User: The target is the PTS IIA-like nitrogen-regulatory protein PtsN from Ruminobacter: MSHFLSELLEKDSVLSPVLCYSKKKTFEVISTAASKKVGIPTINLLKLLNDREDLGSTYIGNGFVMPHAVIPDDAKETSILLILDKPICYNVEENTFADVFLAFFLHEKTAAEHAEELELICKDLGDSIKIKQLRFIKNISTQVHVSLLRHFDSALNDEKSEKD

The starting binder is a nanobody, numbered sequentially along its chain: QVQLQESGGGLVQPGGSLRLSCAASGRSISDFTASWFRQAPGKEREFVAVAFAITGRLFYADSVQGRFTVSRDDAKNTVYLQMNSLKPEDTAVYYCAISDAGDFGFLYRYWGQGTQVTVSS

Folding the sequences together gives this model.
């Protein structure tokens, strides 16, 4: 059984709901929360997120974004979940709006080793009823945290149990 | 657009060696992080090795560390996996995958078709 997300996403790293009015401010909020966990200054983490975004958008779909950045091997890895009170414009030219951000700050090795699990998270939340359920409970961040982690435990168990 | 073709799989005795190749077409492999994965019958696909595009760093799964070596040949636009000291547990279909540098490998990843490696006496 994989515990990848539960080991990275601590309950106090679930920021829900948050009032932000721009992508820039949203990335600043994420970077500030991550700074407390990884021990790297906020401005440096923000630069890493923006540099990664410049390589290609981390917008997944349906208001869901998976920002991510490689951090030094001597820093602690972490994940931040941010759910906004109201959607913000993410890309004007594409007319995209976002309100759910699951960010990852990982070592290169961890990202490579867990690439398929990251892909599962991306596919499942980007195209599922689960993201809508998280929005409905966003006022209670501890329920958001438990609901997300339980969801991925259930998805793994369902794959194992469905073979006749 | 990029297409990948693995080759070099086959039947080998325990302790033997194989070299897998992953030939890319359409774009230069120097733009990509290259990875190897494997999937044994009835098991989940698992990470084997990665060669990062920008840093050139190489990482290996613990189960293959010291036995397998990933490399690339830019002139042939090909990624290799040298597998030494093969064990029955290494029996699997091996897949090459590439992704844009910096993407962790989960958003924009291209897969080959796979090549079978069987380690049996």
């Amino acid at each position: 059984m994989s515990h990848f997300l539960s080991e990275l996403l601590e309950k106090d790293s679930v920021l829900s709901p948050v009032l932000c009015y721009s992508k820039k401010k949203t990335f600043e909020v994420i970077s500030t929360a991550a700074s407390k966990k990884v021990g790297i200054p906020t401005i440096n983490l923000l630069k890493l997120l923006n540099d990664r975004e410049d390589l290609g958008s981390t917008y997944i779909g349906n208001g869901f974004v998976m920002p991510h950045a490689v951090i030094p091997d001597d820093a602690k890895e972490t994940s931040i979940l941010l759910i906004l009170d109201k959607p913000i414009c993410y890309n004007v030219e594409e007319n995209t709006f976002a309100d759910v951000f699951l960010a990852f700050f990982l070592h290169e090795k961890t990202a490579a080793e867990h690439a398929e699990e990251l892909e599962l998270i991306c596919k499942d939340l980007g195209d599922s009823i689960k993201i809508k359920q998280l929005r409905f409970i966003k006022n209670i961040s501890t329920q958001v945290h438990v609901s997300l982690l339980r969801h991925f435990d259930s998805a793994l168990n369902d794959e194992k149990s469905e073979k006749d | 657009q990029v297409q990948l073709q693995e080759s070099g799989g086959g039947l080998v005795q325990p302790g033997g060696s194989l070299r897998l190749s992953c030939a890319a077409s359409g774009r230069s492999i120097s733009d990509f992080t290259a990875s190897w994965f494997r999937q044994a019958p009835g098991k989940e696909r698992e990470f084997v090795a990665v060669a990062f595009a920008i840093t050139g760093r190489l990482f290996y799964a613990d189960s293959v560390q010291g036995r397998f070596t990933v490399s690339r040949d830019d002139a042939k636009n090909t990624v290799y996996l040298q597998m030494n000291s093969l064990k029955p547990e290494d029996t699997a279909v091996y897949y090459c995958a590439i992704s844009d540098a910096g993407d962790f490998g989960f958003l924009y990843r291209y897969w080959g078709q796979g090549t079978q490696v069987t380690v049996s006496s």

Where do they meet?

Expert: The nanobody's CDR3 lies against target strand residues such as H68 and V70 and reaches R52 and the loop around T58. CDR2 and the framework meet an acidic helical stretch of the target, from E108 to E119. All structures and binding effects here are predictions and may be mistaken. Each mutant is compared with the template, the best design so far.

User: What does L to N at position 107 do?

Expert: Predicted affinity decreases. L107, in CDR3, rests against the target's T58 and I60, while the mutant has no reliable pose. A polar amide is probably a poor replacement for leucine beside these methyl-bearing side chains.

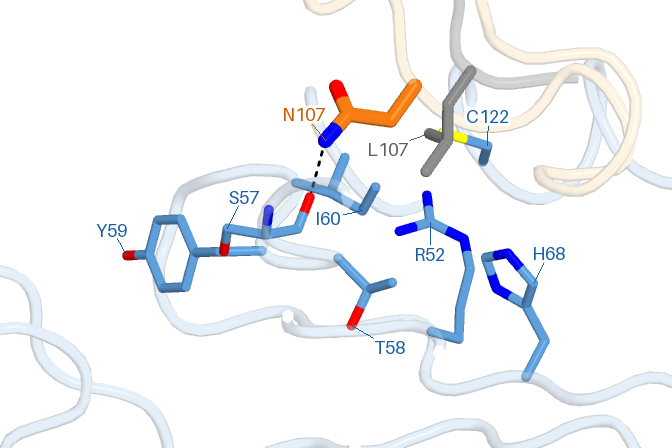
L to N at position 107 near target T58, I60 and H68, with the old side chain gray, the new one orange and target residues blue. In every panel, a dashed line is a polar contact in that particular model; the text goes by what most predictions agree on, which may be fewer bonds.

User: And D to R at position 103?

Expert: This mutant comes out behind in the prediction. D103 of CDR3 forms a salt bridge with the target's R52, and arginine would set one positive charge against another. That is a plausible cause, though the mutant's placement is too uncertain to confirm it.

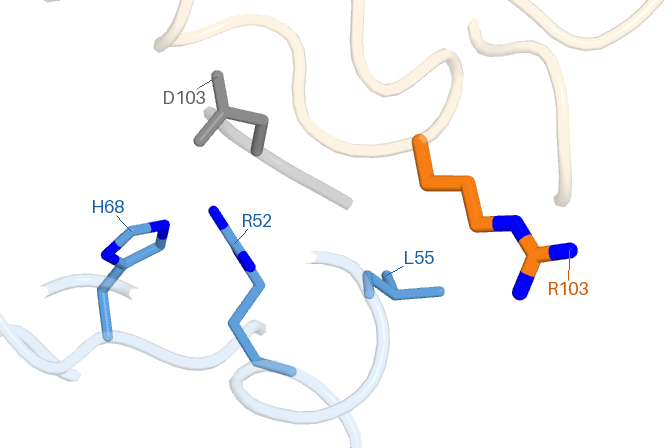
D to R at position 103, laid onto the template's pose, with target R52, L55 and H68.

User: What about A to P at position 101?

Expert: The predicted effect is negative. A101 only grazes the target's L55, and the proline version has no dependable pose. So little contact explains little, although proline may constrain the CDR3 backbone unfavorably.

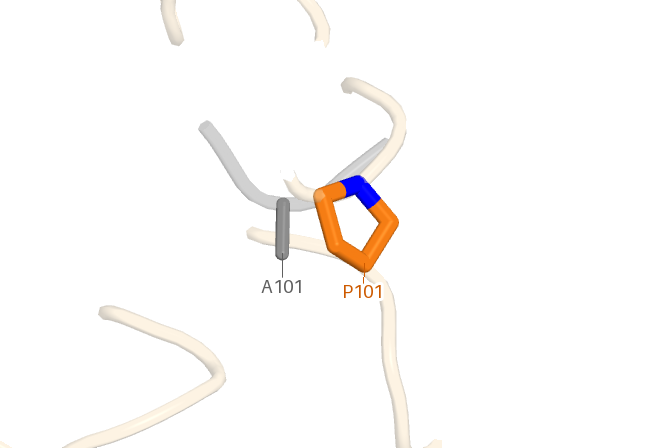
A to P at position 101, laid onto the template's pose, with no target residue near enough to draw.

User: In CDR2, how does F to I at position 52 fare?

Expert: It is predicted to bind much more tightly, and it becomes the template. Isoleucine lies against the target's E108 just as phenylalanine does, and the binder's T55 now meets E108 too. The smaller side chain may let CDR2 settle closer to the helix.

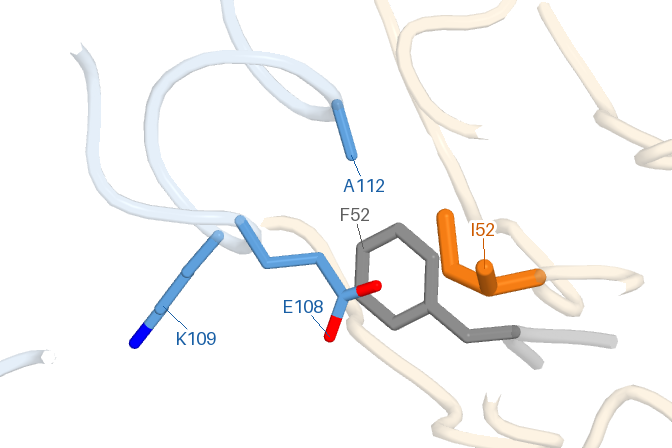
F to I at position 52, with target E108, K109 and A112.

User: What happens with R to L at position 109?

Expert: Predicted affinity increases, so this substitution is carried forward too. The CDR3 arginine's salt bridge with target E119 gives way to leucine packing against A115 and E119. Elsewhere, binder F37 loses target E116 and binder F104 loses target L118. Nonpolar contact with the alanine and the glutamate's carbon chain seems to suit this spot better than a charge pair.

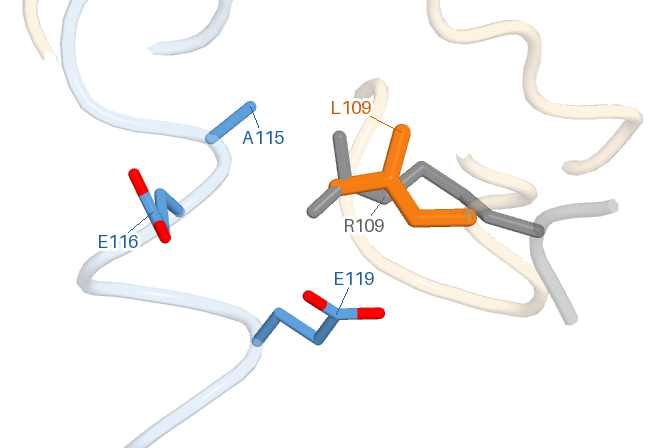
R to L at position 109, with target A115, E116 and E119.

User: And V to Q at position 50?

Expert: The mutant is far inferior by the score. V50, in CDR2, sits against the target's A112, and with glutamine no trustworthy pose emerges. A longer, polar side chain probably fits badly against that small nonpolar patch.

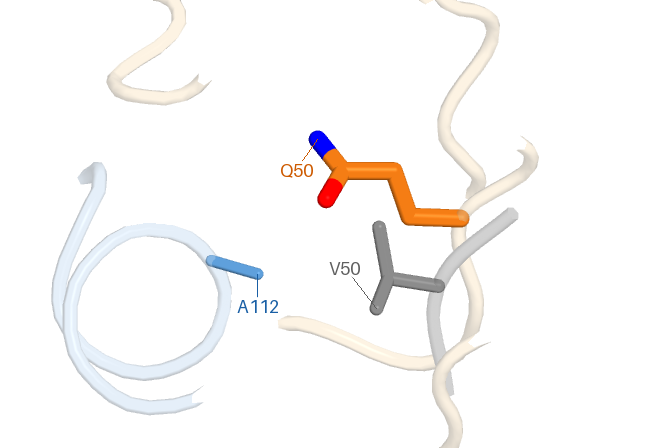
V to Q at position 50, with target A112.

User: What does G to K at position 105 do?

Expert: It is predicted to bind more weakly. This CDR3 glycine just brushes the target's A115, whereas lysine brushes R52, and binder F104 loses its contact with target V70. The loop may need glycine's flexibility, or tolerate a positive charge near R52 poorly.

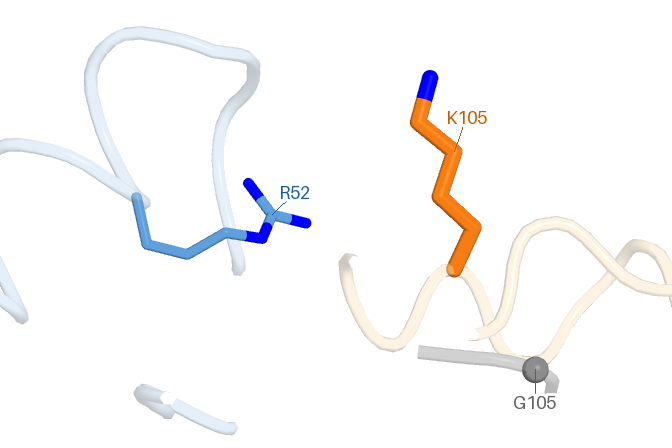
G to K at position 105, with the template laid onto the mutant's pose and target R52 drawn.

User: Back at an earlier site, what about L to K at position 109?

Expert: Lysine comes out behind in the prediction. Leucine's packing on target A115 and E119 dwindles to a faint touch on A115, and no salt bridge appears. With leucine ahead of both arginine and lysine, the position seems to favor nonpolar packing despite the nearby acid.

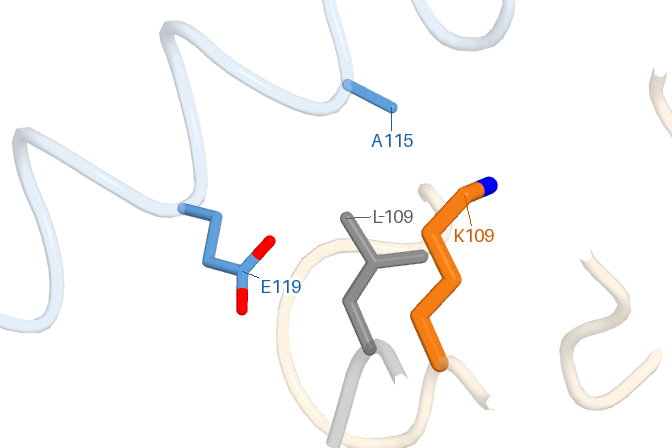
L to K at position 109, with target A115 and E119.

User: How does F to K at position 106 compare?

Expert: Predicted affinity decreases. The CDR3 ring nestles among the target's M66, H68, A115, L118, E119 and C122, while lysine only skims R52. Binder D103 regains its bridge to R52, and binder F104 trades target V70 for target F104 and L118. A charge is probably unwelcome in the largely nonpolar hollow that the ring occupies.

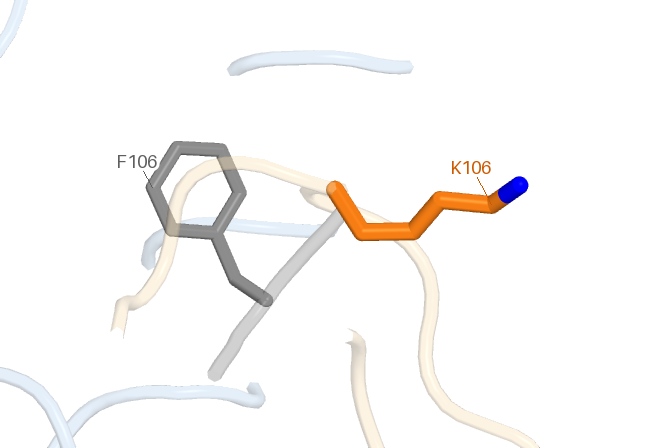
F to K at position 106, with the template laid onto the mutant's pose and no target residue near enough to draw.

User: And D to G at position 103?

Expert: The predicted effect is strongly negative, and the mutant has no reliable pose. In this template D103 makes only glancing contact with target R52 and H68, so direct contacts do not explain the size of the drop. Since arginine also falls behind here, aspartate may help by shaping the loop or offsetting R52's charge.

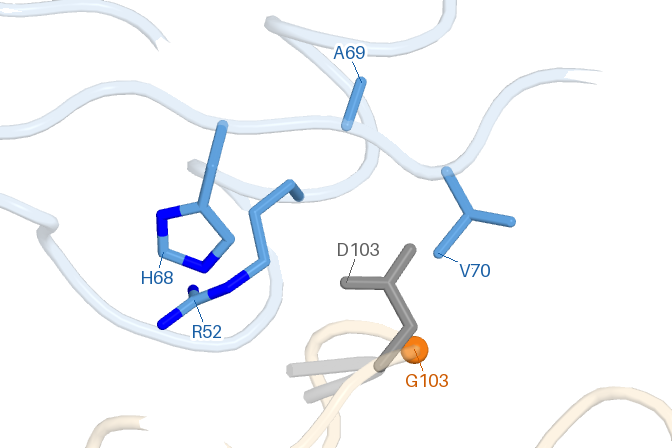
D to G at position 103, with target R52, H68, A69 and V70.

User: What about R to Y at position 57?

Expert: This mutant is predicted to bind far more weakly. R57 of CDR2 forms salt bridges with the target's D73 and E108, and the tyrosine version cannot be placed with confidence. A neutral ring cannot balance those acids, which likely accounts for the loss.

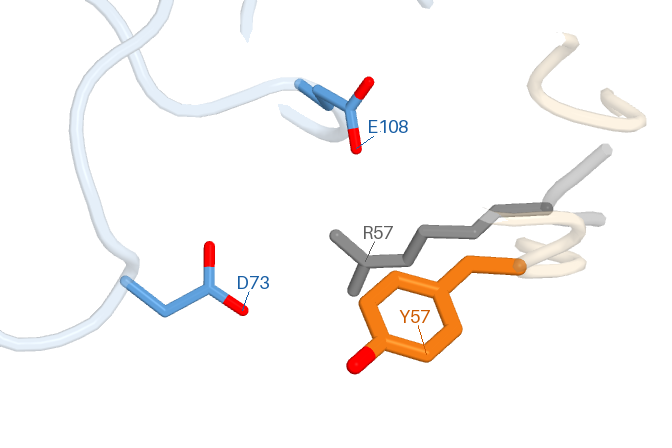
R to Y at position 57, with target D73 and E108.

User: What is the result of A to L at position 101?

Expert: It is inferior by the score. A101 has no lasting contact with the target in this template, and leucine merely grazes R52. Both proline and leucine trail alanine, perhaps because a small, ordinary residue suits the loop's shape, but the contacts do not settle it.

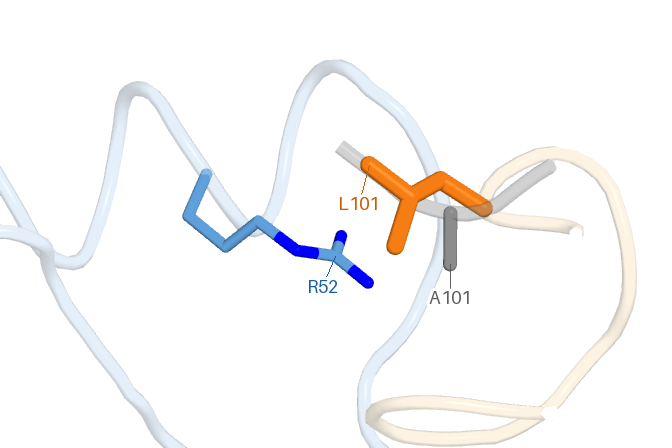
A to L at position 101, with target R52.

User: And F to P at position 106?

Expert: Predicted affinity is about unchanged, and the template keeps phenylalanine. Proline retains target L118 but gives up M66, H68, A115, E119 and C122, while binder L107 picks up target I60. The contacts do not readily explain the tie. Set beside lysine, it suggests that nonpolar character matters more here than an aromatic ring.

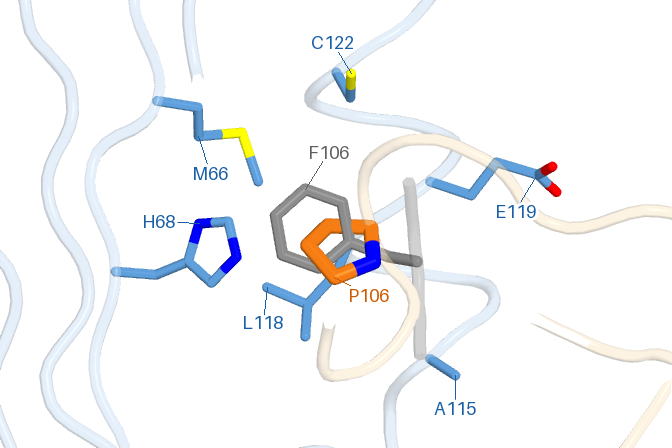
F to P at position 106, with target M66, H68, A115, L118, E119 and C122.

User: What does F to G at position 104 do?

Expert: The mutant comes out far behind in the prediction. The binder's F104, in CDR3, lies against target H68, A69, V70, L106 and A111, and glycine keeps no stable contact. Binder F106 shifts onto target L106 and A111 and leaves M66, while binder L109 loses target E119. The ring appears to be an anchor that its neighbor cannot replace.

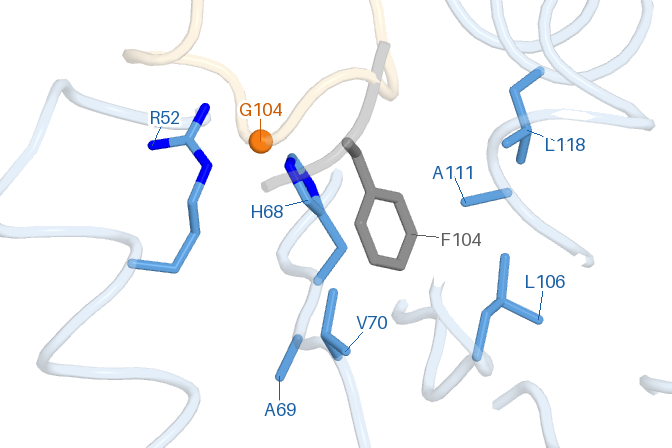
F to G at position 104, with target residues including H68, A69, V70, L106 and A111.

User: How about F to N at position 59?

Expert: Predicted affinity decreases sharply. F59, in CDR2, covers the target's E108 and K109, and the asparagine mutant has no dependable pose. Although both partners are charged, their carbon chains probably suit a broad ring better than a short amide.

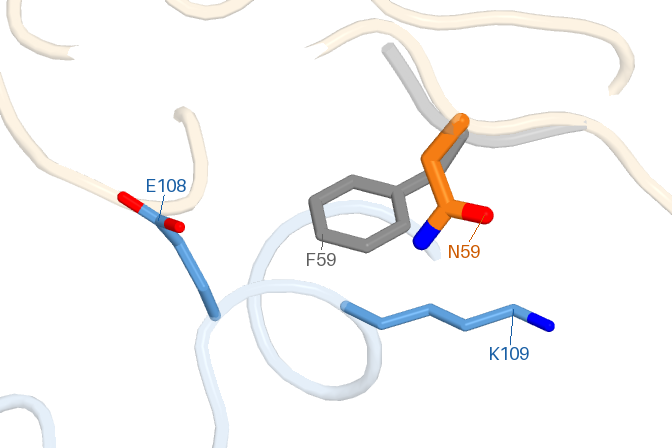
F to N at position 59, laid onto the template's pose, with target E108 and K109.

User: And G to Y at position 102?

Expert: The predicted effect is positive, and this mutant becomes the template. The CDR3 glycine hardly reaches target R52 and L55, whereas tyrosine packs against L55. Binder D103 also recovers its salt bridge with R52, binder L107 meets target I60, and binder L109 gains a backbone hydrogen bond with target E119. The ring seems to cover unused nonpolar surface and may steady the whole loop.

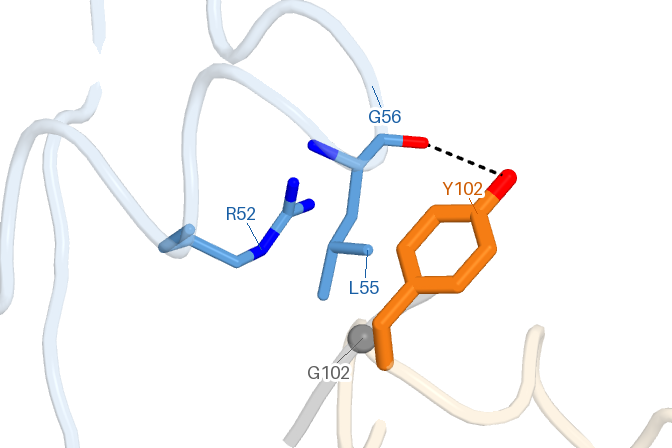
G to Y at position 102, with target R52, L55 and G56.

User: Which design is best overall?

Expert: It is this one: QVQLQESGGGLVQPGGSLRLSCAASGRSISDFTASWFRQAPGKEREFVAVAIAITGRLFYADSVQGRFTVSRDDAKNTVYLQMNSLKPEDTAVYYCAISDAYDFGFLYLYWGQGTQVTVSS

It carries F to I at position 52, R to L at position 109 and G to Y at position 102. It is far superior to the start by the score, and its predicted interface is moderately confident.

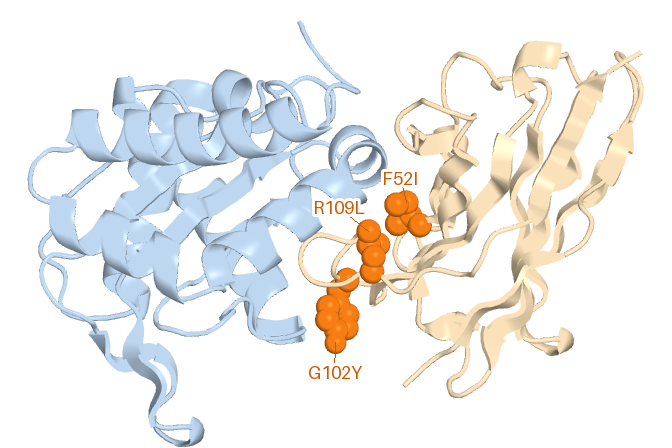
The final complex, with the target pale blue, the binder pale orange and the side chains that differ from the start as orange spheres.

User: So what does this target want from a binder?

Expert: The predictions favor a largely nonpolar CDR3. That means phenylalanine at 104 against target V70 and A111, tyrosine at 102 on L55, leucine at 107 on T58 and I60, and leucine at 109 on A115 and E119. Position 106, by target L118, accepts phenylalanine or proline.

In CDR2 they favor compact valine at 50 against target A112, isoleucine over phenylalanine at 52, and a ring at 59 across E108 and K109. The favored charges are binder R57 facing target D73 and E108, and binder D103 facing target R52. Framework R45 and F47 also contact the target helix, but no mutant tests them.

The predictions argue against polar amides at 50, 59 and 107, positive charges at 103, 105, 106 and 109, and proline or leucine at 101. Above all, they favor keeping V50, R57, F59, D103 and F104 in the binder, where substitutions bring the largest predicted losses.